Designing a minibinder against a HAD hydrolase-like protein

A surface that mixes open backbone, nonpolar side chains and charged loops makes competing demands: a partner must cover the greasy parts while replacing the hydrogen bonds that polar groups give up with water. The target here, a HAD hydrolase-like protein from Clostridiaceae, presents such a surface to a 65-residue minibinder. All structures and outcomes below are computed, and none is measured.

Target sequence: MIKGVIFDLDGVLVSTDELHYEAWKRLAEELGIDNFTKEDNEKQRGVSRMESLEVVLQKGNKEYSQEEKVVLADRKNSYYVEMLQKLDSSALLNGAVETLKMLREKGYKTAVGSASKNAPLIIEKTGLSPLIDKISCGLDITKSKPDPEVL

Starting binder sequence: GSRMKLIIIRPKGSKDAIVIIASFEGDSPESVERALELARRAVKKYPDLEYEVLDLTLEELRKLQ

Structure prediction before any mutation:
């Protein structure tokens, strides 16, 4: 018997890809890099935030210390979080709401599992809150045993 | 119809399960890998759990239970 359903957030319920691209592009422009494109952004898929920063920096001419790179990566994240404040239901992927509603009508518990600290904000801003019983980050699941009875 | 990739985690020998929807309406290999890594960590940390991977349509998911 299925006791609950967990959704990954990015790439399943919502797309934040355009916001990540815009945040990196804004950082690039501040660094004098005017030629950061969606093709460059494609190289950032599935890599770490520091690797993603290197994709941006290699398009420029300036070298940075590791400490400066951490500051730059944090700056990009602050732009991304700022853009998340304006997120709305247009970021929802096709079928997300319909599937959540169907599962809840059948009596299933629905949860979001995400590594992102921004998951609660994204869920609020996209209007998913009424359809989600629990938000579980990766740290929460590693701290306690996944248990169908608890969900 | 659209297909989903699911990871089912359950106590060994139990009919009860938690389902992770890892891919939905297209190709999301990053989401599938994140869900697989989560499942692998769960069964490594809690040996009385097991997992399996399924591909289903939404209608097939509706019929489970």
């Amino acid at each position: 018997m299925i006791k609950g359903v967990i959704f990954d957030l990015d790439g399943v319920l919502v797309s934040t890809d355009e916001l990540h691209y815009e945040a990196w592009k804004r950082l690039a422009e501040e660094l004098g890099i005017d030629n950061f494109t969606k093709e460059d952004n494609e190289k950032q898929r599935g890599v770490s935030r520091m690797e993603s920063l290197e994709v941006v920096l290699q398009k420029g001419n300036k070298e940075y210390s590791q400490e400066e790179k951490v500051v730059l990566a944090d700056r990009k994240n602050s732009y991304y979080v700022e853009m998340l404040q304006k997120l709305d239901s247009s970021a929802l992927l096709n079928g997300a709401v319909e599937t959540l509603k169907m599962l809840r009508e059948k009596g299933y518990k629905t949860a979001v599992g995400s590594a992102s600290k921004n998951a609660p904000l994204i869920i609020e801003k996209t209007g998913l809150s009424p359809l989600i019983d629990k938000i579980s980050c990766g740290l929460d699941i590693t701290k306690s045993k996944p248990d169908p009875e608890v969900l | 119809g659209s297909r989903m990739k699911l990871i089912i985690i359950r106590p060994k020998g139990s009919k009860d399960a938690i389902v992770i929807i890892a891919s939905f309406e297209g190709d999301s290999p990053e989401s599938v890998e994140r869900a697989l890594e989560l499942a692998r960590r769960a069964v490594k940390k809690y040996p009385d759990l097991e997992y399996e991977v399924l591909d289903l349509t939404l209608e097939e998911l509706r019929k489970l239970q």

The binder's second strand pairs with the target's backbone at G4 and I6. Its first helix lies against the target loops around D10 and T142, and its second against the target helix bearing T99, M102 and L103. Each candidate is compared with the parent sequence, the best design up to that point. Residues belong to the binder unless marked as the target's.

1. The K15D and E33R variant, set against the parent sequence, is predicted to be a roughly equivalent binder. Position 15, in a loop, bonds to target M1 backbone to backbone, which aspartate does just as lysine does. Position 33, in the first helix, has no lasting target contact with either charge. Neither substitution is kept.

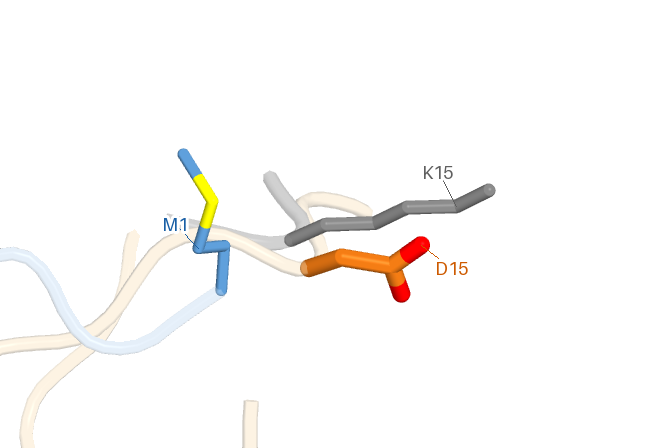
K15D beside target M1, with the old side chain in gray, the new one in orange and the target in blue. Dashes in these pictures mark polar contacts in a single prediction; the text follows the consensus of the predictions, so the two can differ.

2. With K45R and L49M, the modelled hold on the target is essentially unchanged. In the first helix, arginine loses the hydrogen bond from K45 to the backbone of target T142, while in the third strand methionine covers target K145 and P146 as leucine does. New contacts from R41 and Y46 to target I141 may compensate. The parent sequence stands.

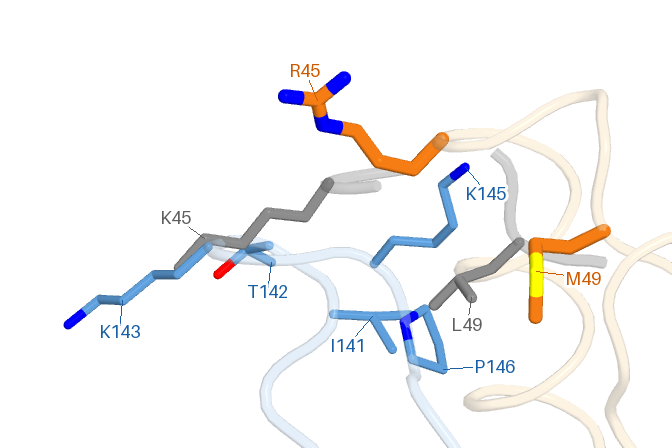
L49M and K45R near target I141, T142, K145 and P146.

3. Predicted affinity following D16R and E25T turns out lower, and both are discarded. Arginine removes a negative charge near target E149, but leaves target K3 and P148 for M1, and its loop neighbours K15 and A17 lose their backbone bonds to that methionine. Since E25 only grazes target N94 to begin with, the disturbance around position 16 is the likelier cause.

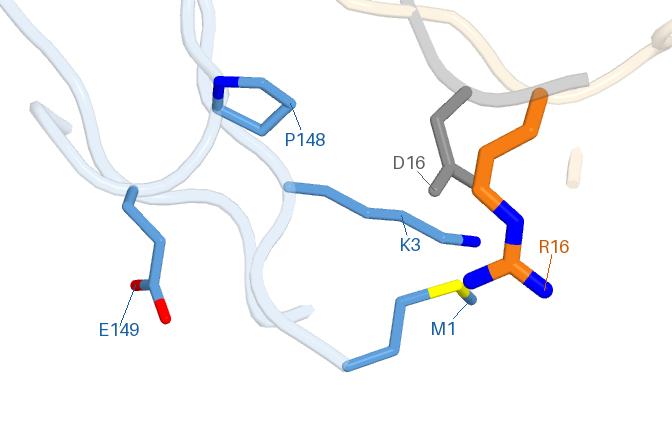
D16R with target M1, K3, P148 and E149.

4. The S31D and R34M variant is predicted to be a far weaker binder and is dropped. No reliable bound arrangement emerges for it. In the parent sequence, both first-helix residues hydrogen-bond to the backbone of target D10, and R34 forms a salt bridge with target D8. Removing a positive charge and adding a negative one beside this acidic loop plausibly turns attraction into repulsion.

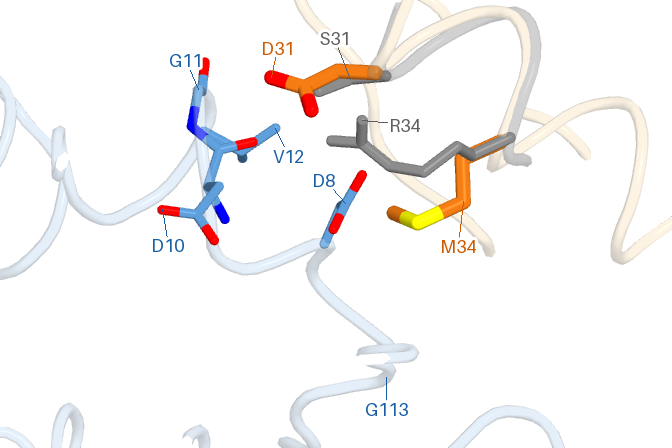
S31D and R34M, overlaid on the earlier design's pose, near target D8, D10, G11 and V12.

5. With K15M and K45L, the computed hold stays about the same, so the parent sequence remains. Methionine preserves the backbone bond to target M1, whereas leucine cannot donate the side-chain hydrogen bond to target T142. That bond is also lost without evident cost in candidate 2, suggesting that it contributes little.

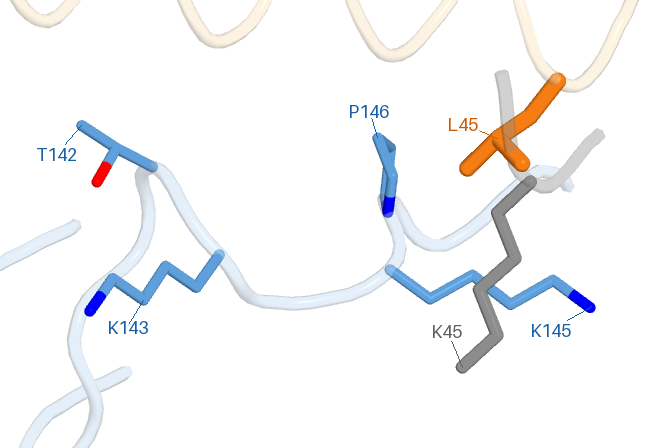
K45L near target T142, K143, K145 and P146.

6. Expected affinity following D16N and A17P is far lower, and the pair is rejected. The variant cannot be placed on the target with confidence. In the parent sequence, loop residue A17 bonds through its backbone to target M1 and K3. Proline lacks an amide hydrogen and restricts backbone shape, so it probably disrupts this pairing, although D16N may share responsibility.

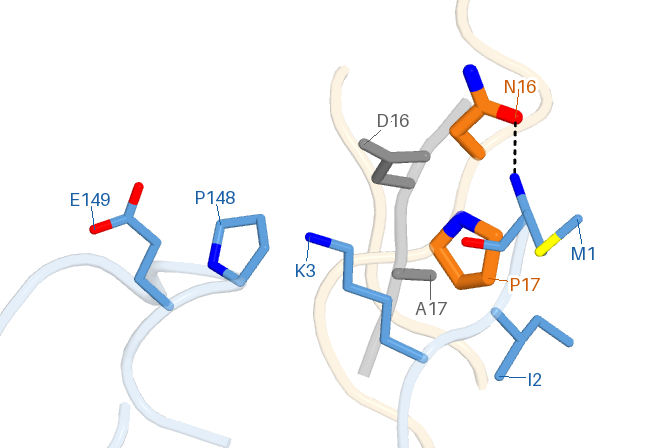
A17P and D16N with target M1, I2, K3, P148 and E149.

7. The A17Y and D27Q variant is predicted to be a stronger binder. Tyrosine retains the backbone bonds to target M1 and K3 and lays its larger side chain against target M1 and I2. In another loop, Q27 rests on target L93, where aspartate has no stable contact. Either addition could help by burying nonpolar surface, and both enter the parent sequence.

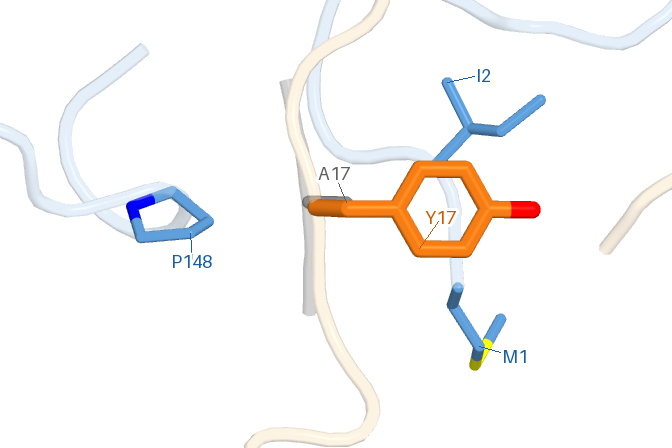
A17Y beside target M1, I2 and P148.

8. With F24I and Q65N, the modelled hold tightens. In the second strand, isoleucine keeps contact with target V12 and G95 but exchanges target A96 and T99 for F7. At the C terminus, asparagine keeps a backbone bond to target I2 and leans on target M1 instead of bonding to it. A better fit at either site may explain the gain, and both substitutions are carried forward.

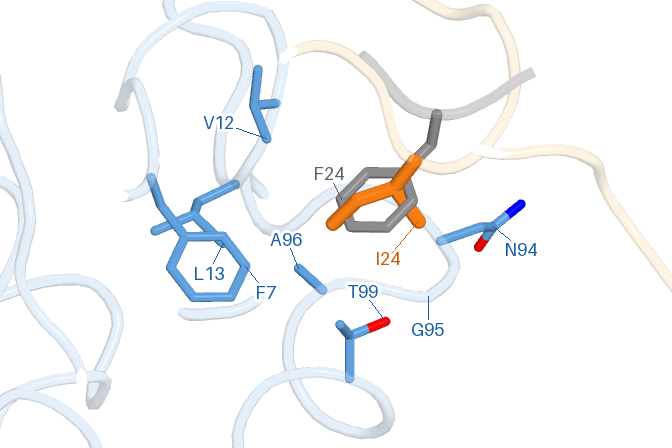
F24I among target F7, V12, G95, A96 and T99.

9. Predicted affinity following L38M and R62H turns out lower, and neither is retained. In the first helix, methionine touches target L139 but no longer D140. In the second, histidine gains a hydrogen bond to target Y108, yet gives up contact with target M102 and the bond from its own backbone to target K106. Y17 also parts from target M1, so the losses apparently outweigh the gains.

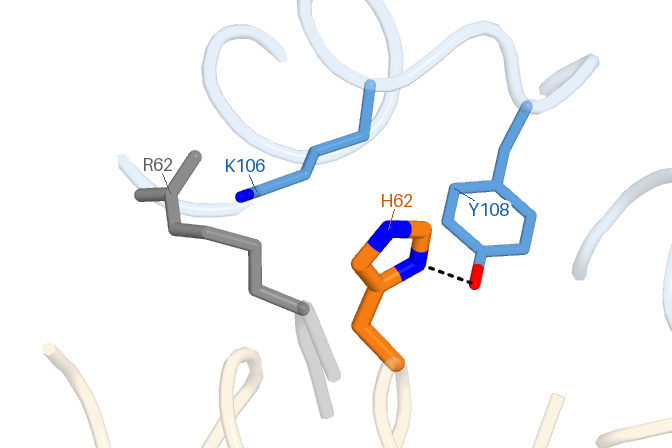
R62H near target K106 and Y108, with the old binder overlaid on the new pose.

10. The K63E and N65I variant is expected to bind more weakly, leaving the parent sequence in place. Isoleucine nestles among target I2, M102, K106 and Y108, but the terminal backbone bond to target I2 disappears, as does contact between L61 and target L103. K63E, in the second helix, removes only a glancing contact with target K106. Extra nonpolar contact seems a poor exchange for the backbone pairing.

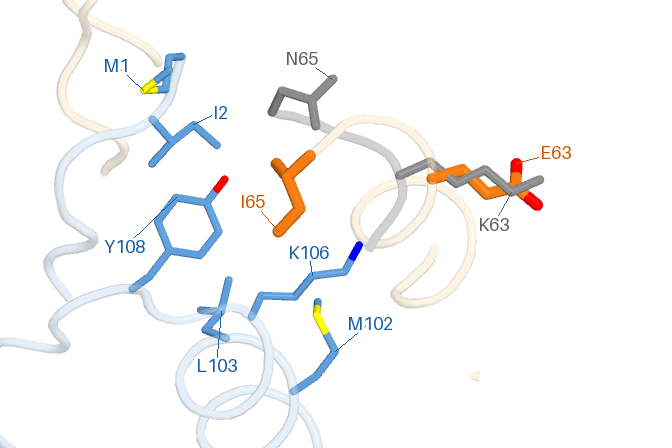
N65I and K63E with target I2, M102, L103, K106 and Y108.

11. With D48Q and R62T, the predicted hold loosens, and both are set aside. Neutral glutamine cannot maintain the salt bridge from loop residue D48 to target K145. Threonine still touches target K106 but, like histidine, loses the hydrogen bond to it and the contact with target M102. Either substitution could account for the decline.

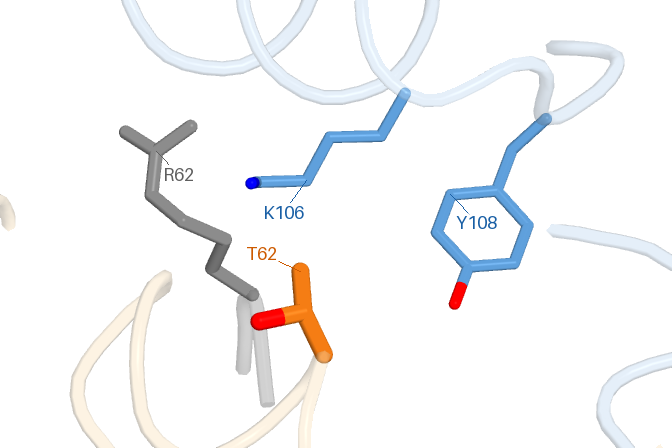
R62T near target K106 and Y108, with the old binder superimposed on the new pose.

12. Computed affinity following L58N and R62W is far lower, so neither is adopted. L58, in the second helix, spans target E98, T99 and M102, whereas polar asparagine reaches only the methionine. Tryptophan, despite its bulk, loses the same interactions as the other replacements for R62. Together the substitutions probably undermine the packing between the binder and target helices.

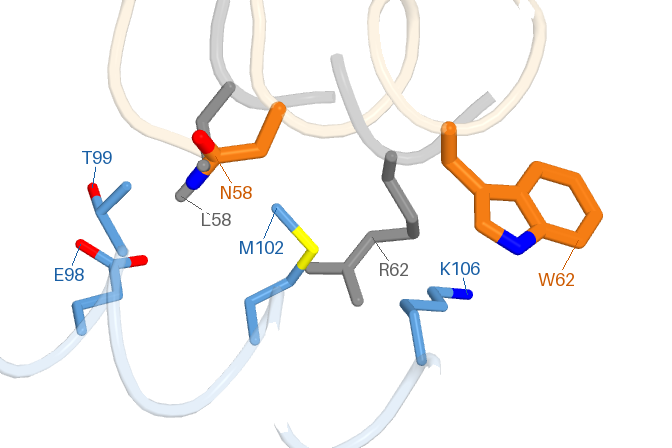
L58N and R62W facing target E98, T99, M102 and K106.

13. The I24Q and Y46R variant is predicted to be a much weaker binder and is discarded. It yields no trustworthy complex, so any explanation rests on the parent sequence. Glutamine would bring a polar amide against target F7 and V12, and arginine would put a positive charge where loop residue Y46 lies along target K145. Both are plausible mismatches.

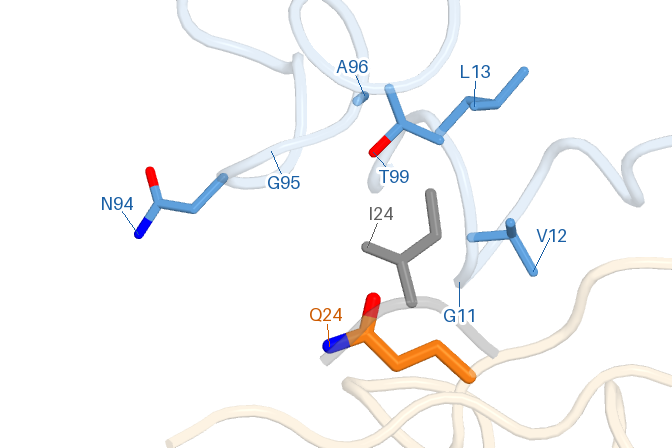
I24Q near target G11, V12, G95 and A96.

14. With E25D and L38A, the computed hold tightens, and both join the parent sequence. Alanine stays against target L139 while releasing target D140, and aspartate merely brushes target N94. The contacts do not explain the improvement, though smaller side chains might let the surfaces settle together more easily.

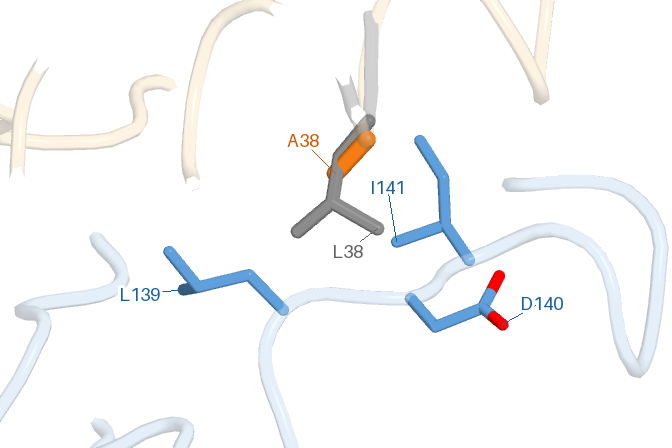
L38A beside target L139, D140 and I141.

15. Predicted affinity following D25N and Y46H is about unchanged. Asparagine gains a hydrogen bond to the backbone of target N94. Histidine bonds to the target backbone at T142 instead of K145 and loses tyrosine's contact with target S144 and P146. These exchanges appear to balance, and the parent sequence stands.

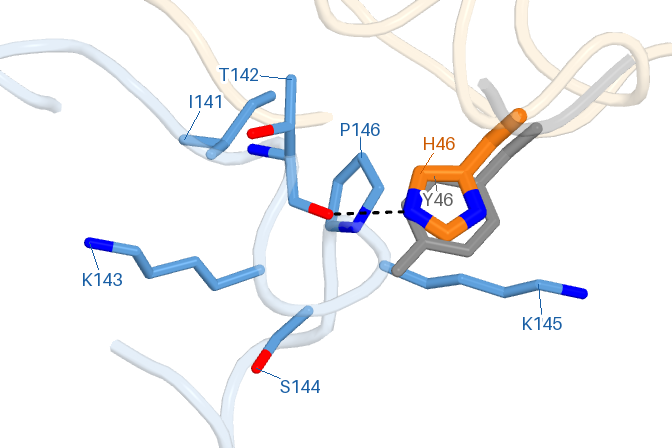
Y46H along target T142, S144, K145 and P146.

16. The S31A and L56V variant is modelled as a comparable binder and is not carried forward. In the current parent sequence, S31 only skims target D8, D10, G11 and V12, and alanine does likewise. Position 56, in the third strand, makes no persistent contact. The serine hydroxyl thus looks dispensable, which points to the added aspartate or the lost arginine as the trouble in candidate 4.

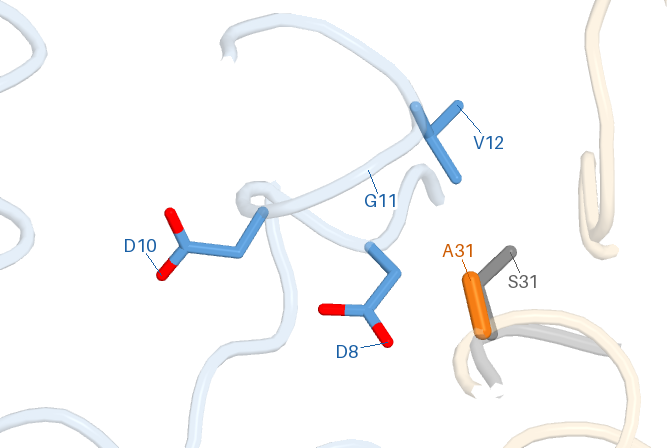
S31A near target D8, D10, G11 and V12.

17. With I20A and E30F, the expected hold loosens, and neither is kept. In the second strand, alanine scarcely reaches target L139, which isoleucine covers. In the first helix, phenylalanine lies against target R45 but cannot replace glutamate's salt bridge to it. That helix also loses contacts with target I141 and T142, so both packing and charge may contribute.

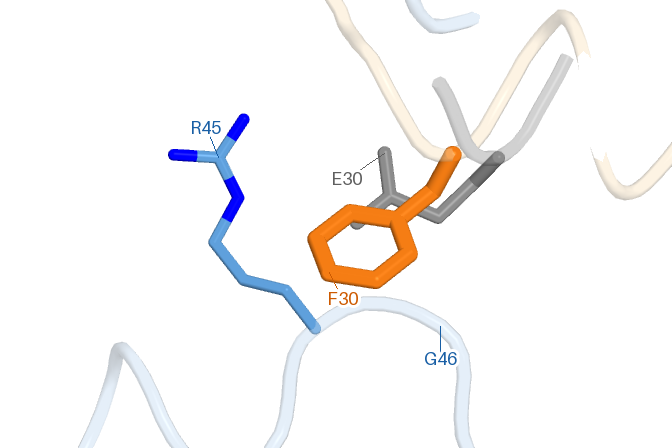
E30F beside target R45 and G46.

18. Modelled affinity following I9V and Y46H turns out much the same, and the parent sequence is retained. Valine, one carbon smaller, preserves the first strand's contact with target I141. Histidine again shifts to target T142 and bonds to its backbone, supporting the inference that this target loop accepts either ring.

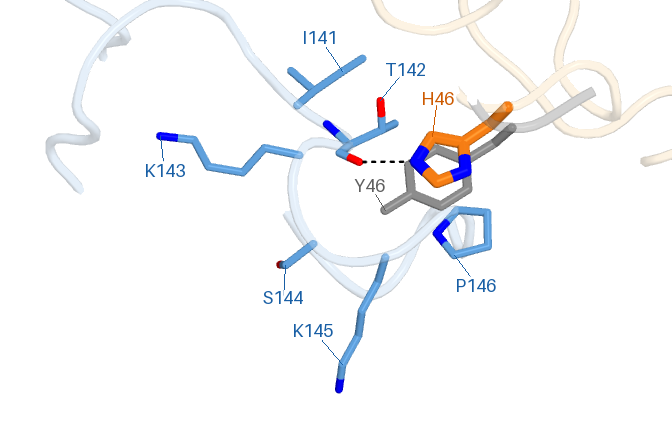
Y46H with target I141, T142, S144, K145 and P146.

The best design overall is candidate 14, which carries A17Y, F24I, E25D, D27Q, L38A and Q65N. It is predicted to bind far better than the starting design, and its interface is modelled with confidence.

Final binder sequence: GSRMKLIIIRPKGSKDYIVIIASIDGQSPESVERALEAARRAVKKYPDLEYEVLDLTLEELRKLN

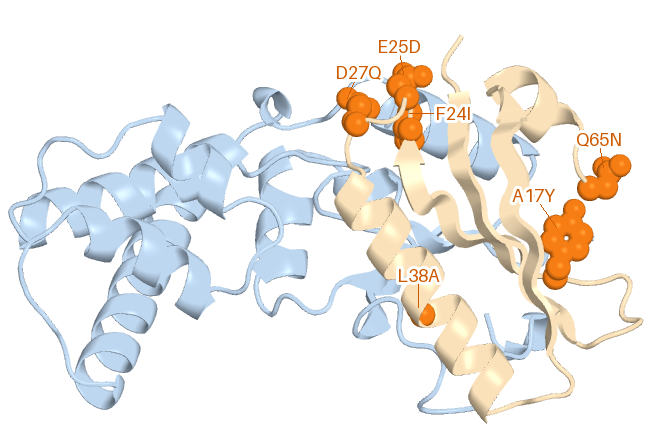
The whole final complex, with the target in pale blue, the binder in pale orange and side chains that differ from the start as orange spheres.

The predictions favor a binder that pairs its backbone with the target's N-terminal segment through positions 15, 17, 19, 21 and 65, and surrounds that pairing with nonpolar contact. The preferred combination has tyrosine at 17, branched hydrophobic residues from 18 to 21 and at 24, glutamine at 27, a small residue at 38 and asparagine at 65. Against the target helix, leucine at 58 and arginine at 62 fare best. Complementary charges complete the interface, with E30 facing target R45, R34 facing target D8 and D48 facing target K145. Position 46 suits a ring that can hydrogen-bond, while 15 and 45 tolerate varied side chains.

Because the substitutions come in pairs, these individual preferences remain inferences. Within that limit, the predictions disfavor arginine at 16, proline at 17, isoleucine at 65, polar amides at 24 or 58, trimming I20, replacing R62, breaking the salt bridges, and placing like charges beside target D8, D10 or K145.